# Fitting a minibinder to yeast Nrd1

A tyrosine sits among methionine, leucine and isoleucine side chains on the helical surface of Nrd1, a protein from Saccharomyces cerevisiae. Beside this patch lie several basic residues and a serine-rich loop. Our 73-residue minibinder covers the site with its second and third helices and the loop between them.

Target sequence: MGSSHHHHHHSSGLVPRGSHMDFQNFVATLESFKDLKSGISGSRIKKLTTYALDHIDIESKIISLIIDYSRLCPDSHKLGSLYIIDSIGRAYLDETRSNSNSSSNKPGTCAHAINTLGEVIQELLSDAIAKSNQDHKEKIRMLLDIWDRSGLFQKSYLNAIRSKCFAMDISN

Starting binder: EEEEEEEIESFFRLLRPLARRSEIIKLEVRLWEDIFENSEDDSEEDIDDFLFWFFIRVIRFFRPILEEEEEEE

A model of the two together, with the target as the first chain:
């Protein structure tokens, strides 16, 4: 007999996927960074950022994922992980400056996302600086200057990192 | 080989006047130069699209800062 005319009930437990980026594609794109030698891809950073802007209502999931990636990625990839955080974080910051309801700081808002990042950024920076070579440390310092001038995080957070990690690295 | 490098250099040349007027844009240009130099992208047509996206993002993100600097002058 071997009838298979309703086998799709058993094998079709998977929901058909759309052709546009969904949450699973976001996760897969983020995970793919570990397979890059440099840990850096401009086009993939663009994909993650545009998804994050299109799905602000799930910012907590997105932010949790990029924080976890930064914690768990290889040492050589720490800089790239900060570039991902920078791109999404500053995109959300721009949203708060364009949208008046961003002051609520409730889950599912850009303001909440930035606050979450701010709570852990000292940990992530300390870890990345400790594990990066000198060339990457210089680029992380440059990123701190960008964040300080753009207002992404509180200056006290960034000054604490400068004091702890870079105080004696400045020549002269 | 040199054509790709020249095209990228031409794109950043458009940003140089803005970078001279703002330290934050100068730092942003250096950041994206690093990303371009180290990026493992899908190679072909995405480079121009990524460069354009970056340019628009820089202008939009720093517009309030640039306007604030002009206003205080």
């Amino acid at each position: 007999m071997g009838s298979s005319h309703h086998h799709h009930h058993h094998s079709s437990g998977l929901v058909p996927r759309g052709s546009h980026m969904d949450f699973q594609n976001f996760v897969a794109t983020l995970e793919s960074f570990k397979d890059l030698k440099s840990g850096i891809s401009g086009s993939r950073i663009k994909k993650l950022t545009t998804y994050a802007l299109d799905h602000i209502d799930i910012e907590s999931k997105i932010i949790s994922l990029i924080i976890d990636y930064s914690r768990l990625c290889p040492d050589s990839h720490k800089l790239g992980s900060l570039y991902i955080i920078d791109s999404i974080g500053r995109a959300y910051l721009d949203e708060t400056r364009s949208n008046s309801n961003s002051s609520s700081n409730k889950p599912g808002t850009c303001a909440h996302a930035i606050n979450t990042l701010g709570e852990v950024i000292q940990e992530l920076l300390s870890d990345a600086i400790a594990k990066s070579n000198q060339d990457h440390k210089e680029k992380i310092r440059m990123l701190l200057d960008i964040w300080d001038r753009s207002g992404l995080f509180q200056k006290s957070y960034l000054n604490a990192i400068r004091s702890k990690c870079f105080a004696m690295d400045i020549s002269n | 080989e040199e054509e790709e490098e020249e095209e990228i250099e031409s794109f950043f040349r458009l940003l140089r006047p803005l970078a001279r007027r703002s330290e934050i844009i100068k730092l942003e240009v250096r950041l994206w130069e690093d990303i371009f130099e180290n990026s493992e992208d899908d190679s072909e047509e995405d480079i121009d699209d990524f460069l354009f996206w970056f340019f628009i993002r820089v202008i939009r993100f720093f517009r309030p800062i640039l306007e604030e600097e002009e206003e205080e002058e």

All structures and effects on binding here are computed, not measured. Each variant is built on the best design so far, the incumbent, and compared with it. Mutations are always in the binder.

## 1. Glu23Met, Asn38Lys

In the second helix, Glu23 rests against target Arg149, and the backbone of Asn38 hydrogen-bonds to target Ser38. Predicted binding is essentially unchanged, so the starting design stays.

Both contacts survive. Lys38 adds packing on target Ile40 and a salt bridge to Asp135, but it also approaches the target's positive Lys139, which may cancel the benefit.

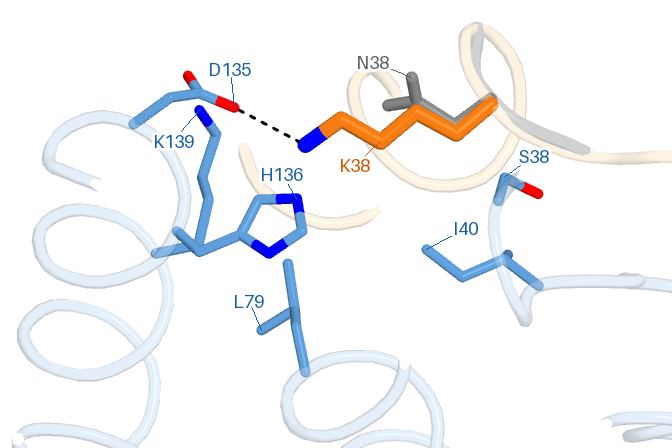
Asn38Lys near target Ser38, Ile40, Asp135 and Lys139, with the old side chain gray, the new one orange and target residues blue. Each close-up shows one of several predicted models, with close polar atoms joined by dashes; the text goes by what most predictions agree on, which may be fewer bonds.

## 2. Leu31Val, Asp49Met, Phe50Glu, Ile65Arg

Leu31, in the second helix, packs on target Tyr83, Leu143 and Ile146. In the third helix, Asp49 pairs with target Lys46, Phe50 covers Gly42, and Ile65 grazes Arg149 and Ser150. Together the mutations are expected to hurt.

The shorter Val31 loses target Leu143, Met49 gives up the salt bridge, and Glu50 puts a charge where a ring lay. Any of these could contribute.

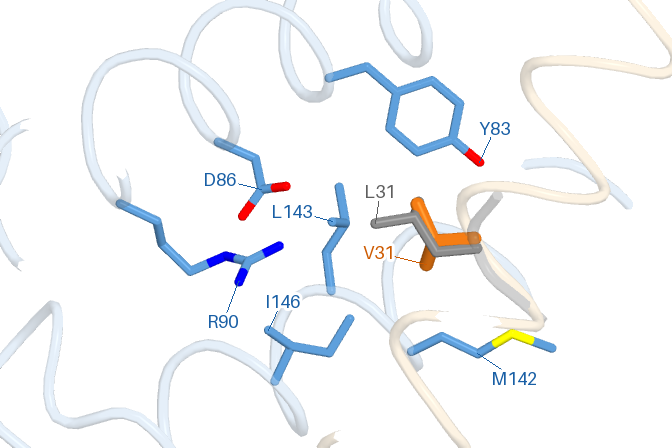
Leu31Val among target Tyr83, Leu143 and Ile146.

## 3. Leu31Tyr, Ser39Thr, Glu40His, Trp53Glu

Besides Leu31, this variant changes two loop residues: Ser39, bonded to the backbone of target Gly42, and Glu40, which hydrogen-bonds to target Lys37, Ser38, Ile40 and Ser41. Trp53, in the third helix, lies on target Lys46 and Thr49. The combination is predicted to weaken binding.

Tyr31 gains a hydrogen bond to target Asp86, Glu53 pairs with Lys46, and Thr39 keeps its bond. His40, however, makes no lasting contact, and losing that network plausibly outweighs the gains.

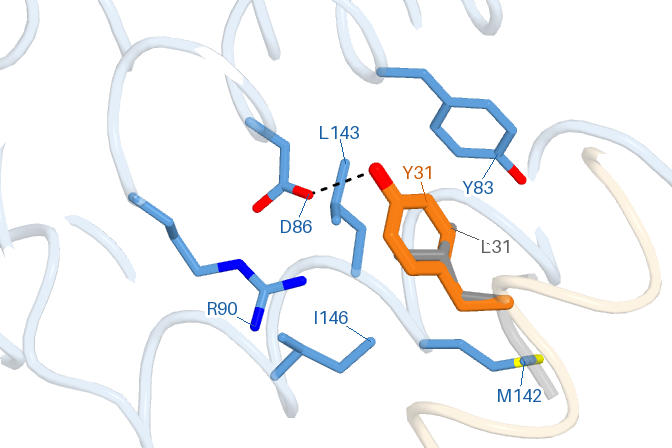
Leu31Tyr beside target Tyr83, Asp86 and Ile146.

## 4. Leu27Met, Asp34Trp, Asn38Met, Asp49Met

Leu27 packs on target Asp145 and Ile146, while Asp34, further along the second helix, bonds to Tyr83 and pairs with Lys139. Asn38 and Asp49 also give way to methionine. Predicted binding holds roughly level, and the incumbent remains.

Trp34 now leans on target His136 and Lys139, Met27 reaches Met142, and Met38 packs on Ser38. The added packing may offset the polar contacts surrendered by both aspartates.

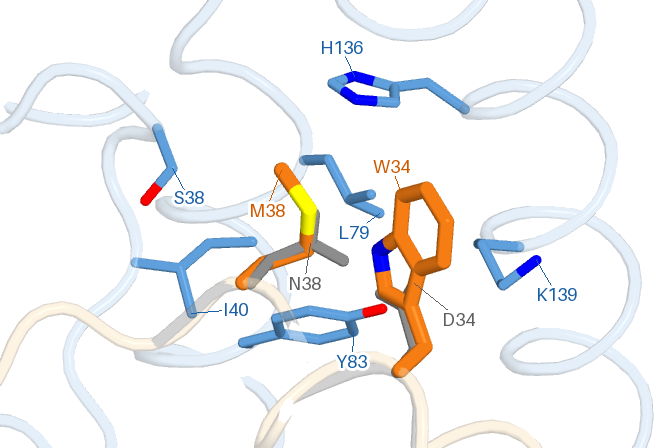
Asp34Trp and Asn38Met near target Ser38, Tyr83, His136 and Lys139.

## 5. Leu31Ile, Glu68Gln

Leu31 sits on the target's hydrophobic patch, whereas Glu68, late in the third helix, has no consistent partner. Predicted binding is improved, and this pair becomes the incumbent.

Ile31 keeps leucine's contacts and adds target Lys139 and Met142, while Gln68 stays free. Isoleucine's branching may suit the patch, though this variant cannot separate the two mutations.

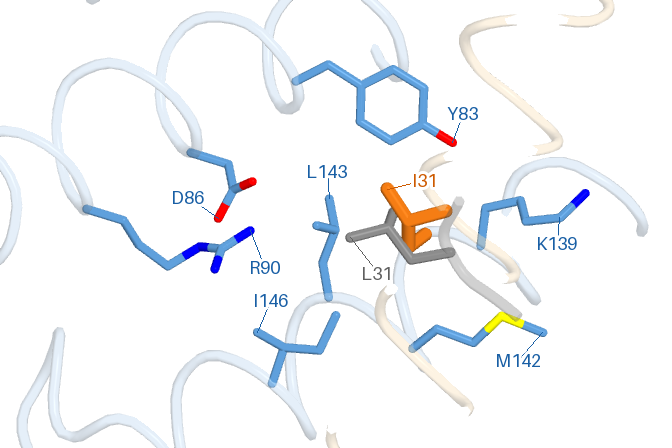
Leu31Ile against target Tyr83, Lys139, Met142, Leu143 and Ile146.

## 6. Ile24Pro, Arg30Leu

These second-helix residues touch target Arg149 and Met142, respectively. The swap makes little predicted difference and is not kept.

Pro24 and Leu30 meet the same partners, suggesting that these contacts depend little on side-chain identity.

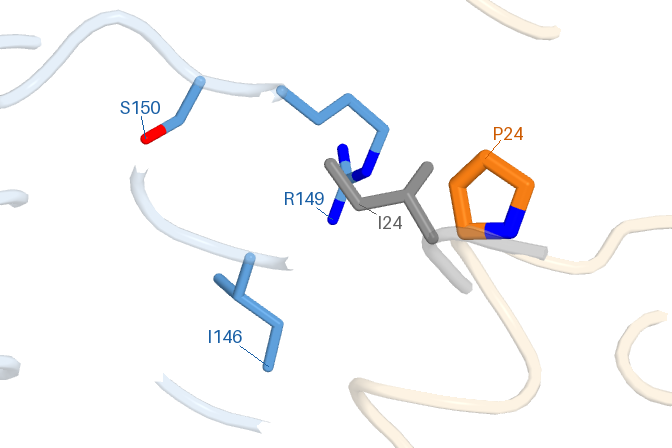
Ile24Pro near target Ile146, Arg149 and Ser150.

## 7. Asn38Arg

In the incumbent, Asn38 packs on target Ile40 as well as bonding to Ser38. Arginine here is predicted to destabilize the complex.

Arg38 retains both contacts and adds a salt bridge to target Asp135 and a hydrogen bond to His136. Repulsion from target Lys139 is possible, but lysine faced that too without a net loss, so the bulkier tip may matter.

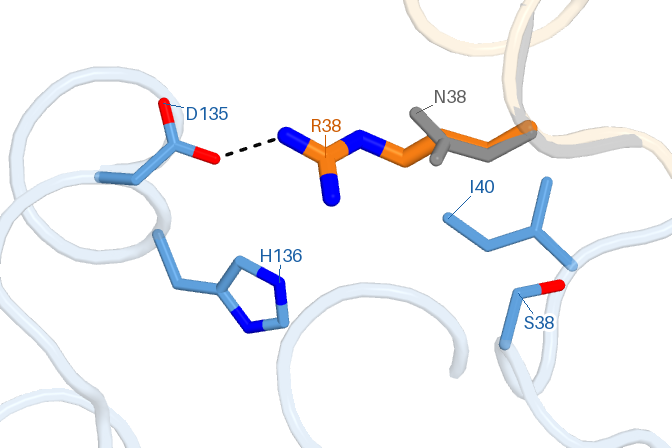
Asn38Arg with target Ser38, Ile40, Asp135 and His136.

## 8. Glu28Asp, Asn38Gly, Glu40Pro, Asp46Glu

Glu28 pairs with target Arg90, and Asp46 touches Ser43. Between them, Asn38 and Glu40 hold the target's loop. Predicted binding is reduced.

Asp28 and Glu46 keep their partners, but Gly38 loses target Ile40 and Pro40 disengages. Proline has neither a backbone NH nor a carboxylate to offer, making it a likely contributor.

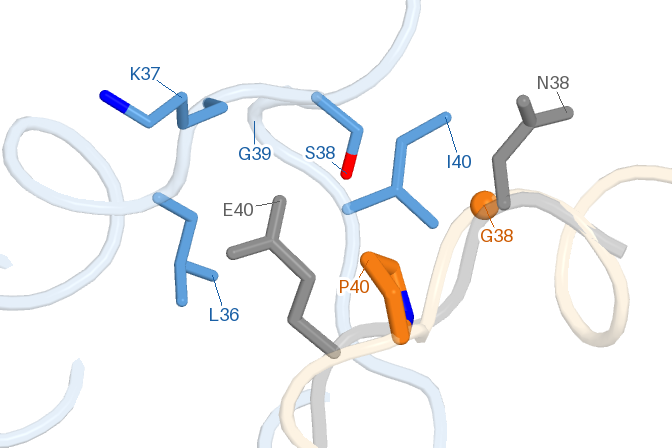
Glu40Pro and Asn38Gly beside target residues Leu36 through Ile40.

## 9. Asn38His

Asn38, at the end of the second helix, contacts target Ser38 and Ile40. With histidine, predicted binding is about the same, and the incumbent stands.

His38 loses the packing but preserves the bond to target Ser38, probably because that bond comes from the binder's backbone.

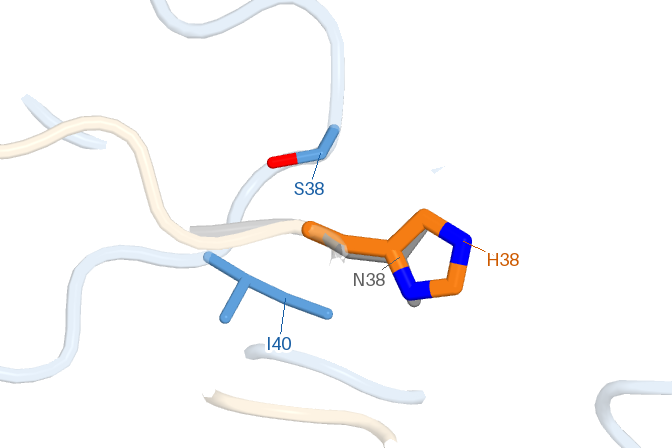
Asn38His next to target Ser38 and Ile40.

## 10. Glu28Ala, Asn38His, Trp53Phe, Glu73Gln

Glu28 forms its salt bridge with target Arg90, Asn38 meets Ser38 and Ile40, and Trp53 covers Lys46 and Thr49. Terminal Glu73 has no regular contact. This set is expected to help, and all four mutations carry forward.

Phe53 keeps tryptophan's partners, while binder Asp49 and Phe50 gain packing on target Lys46, and Phe54 on Ile45. The smaller ring may let the third helix settle closer, although no variant isolates it. His38 was neutral alone, and the salt bridge lost with Ala28 appears dispensable.

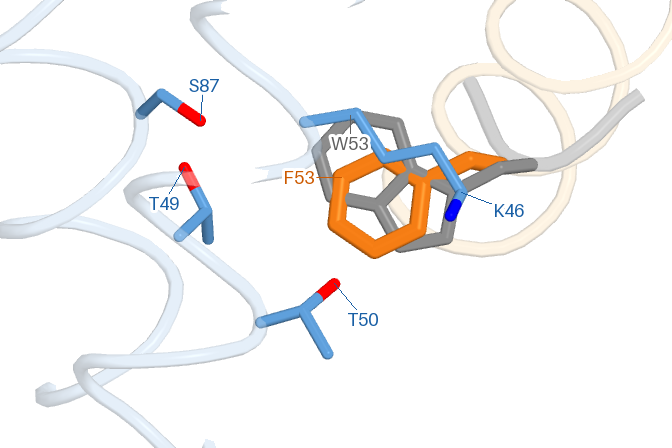
Trp53Phe near target Lys46, Thr49, Thr50 and Ser87.

## 11. Ile31Leu

Ile31 currently touches target Tyr83, Lys139, Met142 and Leu143. Restoring leucine is predicted to weaken binding.

Leu31 reaches all four plus target Ile146, so its contacts do not explain the drop. The single swap does support isoleucine's role in variant 5, perhaps through a better-fitting shape.

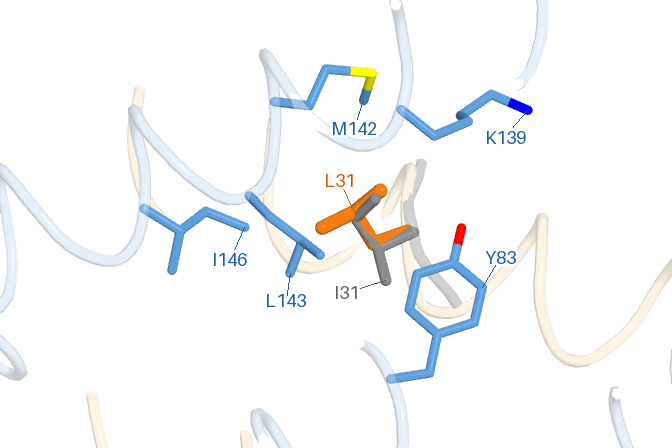
Ile31Leu among target Tyr83, Lys139, Met142, Leu143 and Ile146.

## 12. Glu40Asp

Glu40 packs on target Leu36 and Lys37 and hydrogen-bonds to Lys37, Ser38 and Ile40. Shortening it by one carbon is expected to hurt.

Asp40 keeps the hydrogen bonds but no longer packs on target Lys37. Charge alone seems insufficient, and glutamate's reach may let the loops meet more comfortably.

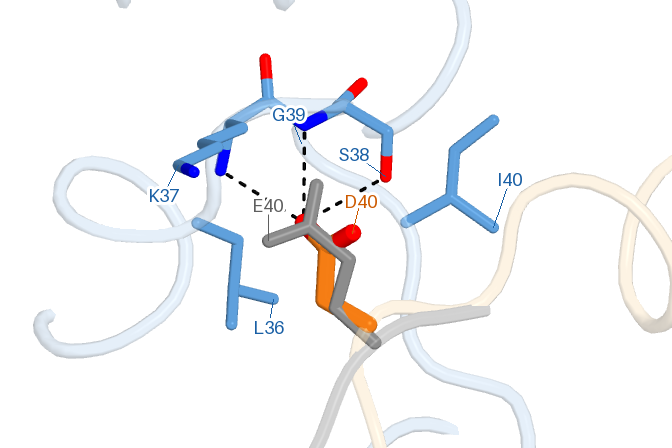
Glu40Asp against target Leu36, Lys37, Ser38 and Ile40.

## 13. Pro64Ile

Pro64 lies in the third helix without a steady hold on the target. Isoleucine is predicted to stabilize the complex, giving a new incumbent.

Ile64 packs on target Arg97, and binder Asp46 gains a salt bridge to Lys47, although Phe61 leaves Arg90, Leu93 and Asp94. Removing a proline restores a backbone hydrogen-bond donor, so a more regular helix may matter alongside the new contact.

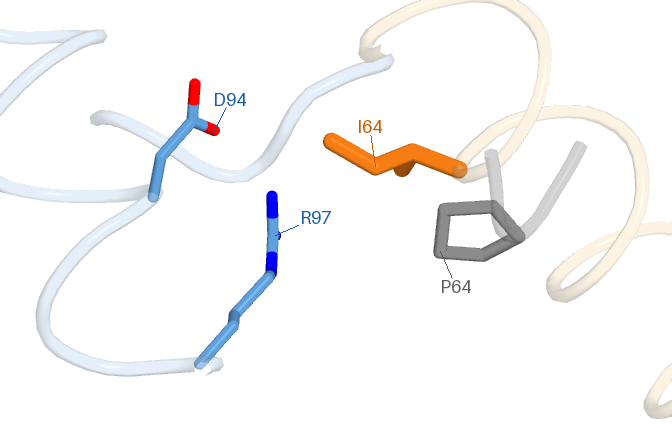
Pro64Ile near target Asp94 and Arg97.

## 14. Asp42Glu

Asp42, in the binder's loop, hydrogen-bonds to target Ser41 and Ser43. Lengthening it leaves predicted binding much as it was, so aspartate stays.

Glu42 keeps both bonds and reaches the backbone of target Gly42 and Ser43, while a few neighboring contacts disappear. Either acid appears to serve.

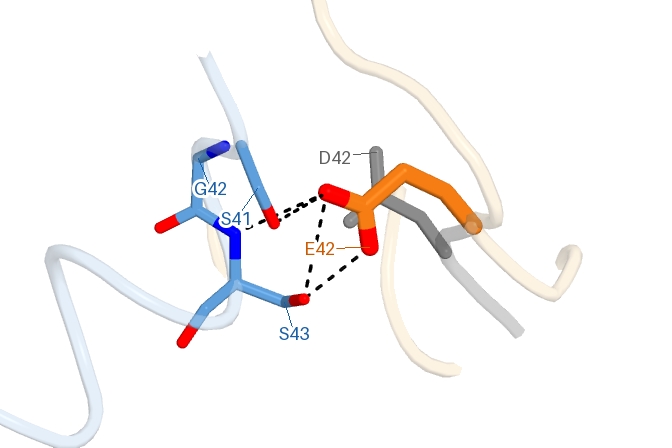
Asp42Glu beside target Ser41, Gly42 and Ser43.

## 15. Ser39Ala

Ser39 touches target Ser41 and hydrogen-bonds to the backbone of Gly42. Without its hydroxyl, predicted binding is sharply reduced.

Ala39 loses both contacts, and neighboring Glu40 loses its backbone bonds to target Ile40 and Ser41. The hydroxyl probably positions this whole stretch of loop.

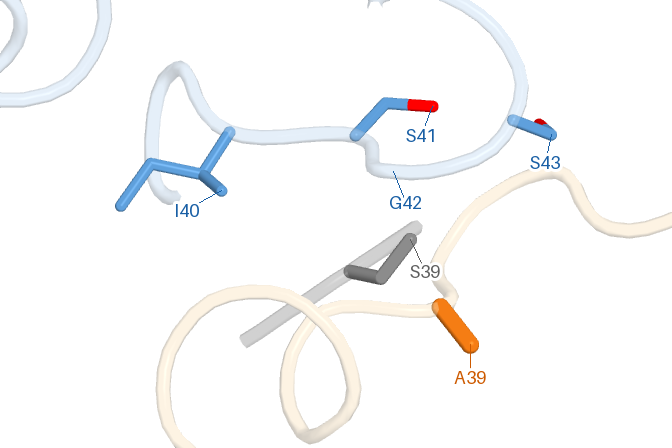
Ser39Ala near target Ile40, Ser41, Gly42 and Ser43.

## 16. His38Tyr

His38 bonds through its backbone to target Ser38 and packs on Ile40. Tyrosine is predicted to weaken binding greatly and is not kept.

Tyr38 makes the same contacts, leaving the size of the loss unexplained. Binder Ile31, Glu40 and Asp46 each lose an interaction, so the larger ring may nudge the binder out of place.

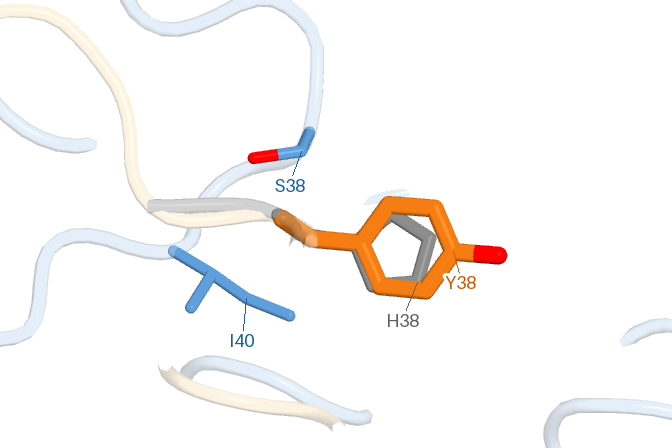
His38Tyr next to target Ser38 and Ile40.

## The resulting design

The best design is variant 13, carrying Glu28Ala, Leu31Ile, Asn38His, Trp53Phe, Pro64Ile, Glu68Gln and Glu73Gln. Its predicted binding is far better than the starting design's, and its interface is modelled with confidence.

Final binder: EEEEEEEIESFFRLLRPLARRSEIIKLAVRIWEDIFEHSEDDSEEDIDDFLFFFFIRVIRFFRIILEQEEEEQ

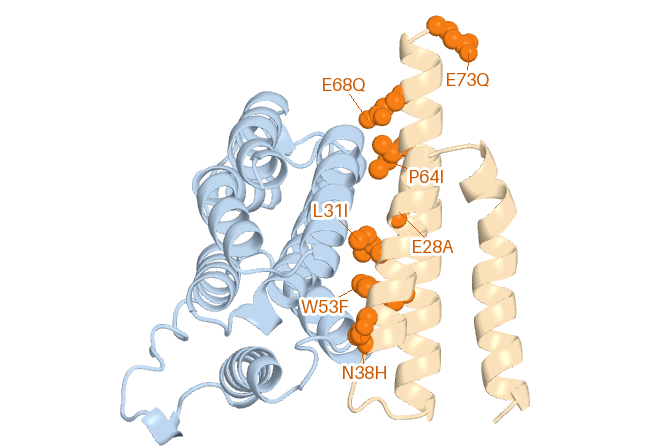
The final complex, with the target pale blue, the binder pale orange and side chains that differ from the start as orange spheres.

## What Nrd1 wants from a binder

At the patch around target Tyr83, the predictions favor isoleucine over leucine at binder position 31, flanked by Leu27 and Asp34. At the target's loop, they favor the hydroxyl of Ser39, a full-length Glu40 and either acid at binder position 42. Position 38 accepts asparagine or histidine, while arginine and especially tyrosine are best avoided.

Along the binder's third helix, the favored design lays Phe50, Phe53 and Phe54 over target Gly42, Ile45, Lys46 and Thr49, and places isoleucine rather than proline at position 64, against target Arg97. Overall, the predictions favor well-fitted hydrophobic side chains and an intact hydrogen-bond network between the loops, and an extra salt bridge is no guarantee of a gain.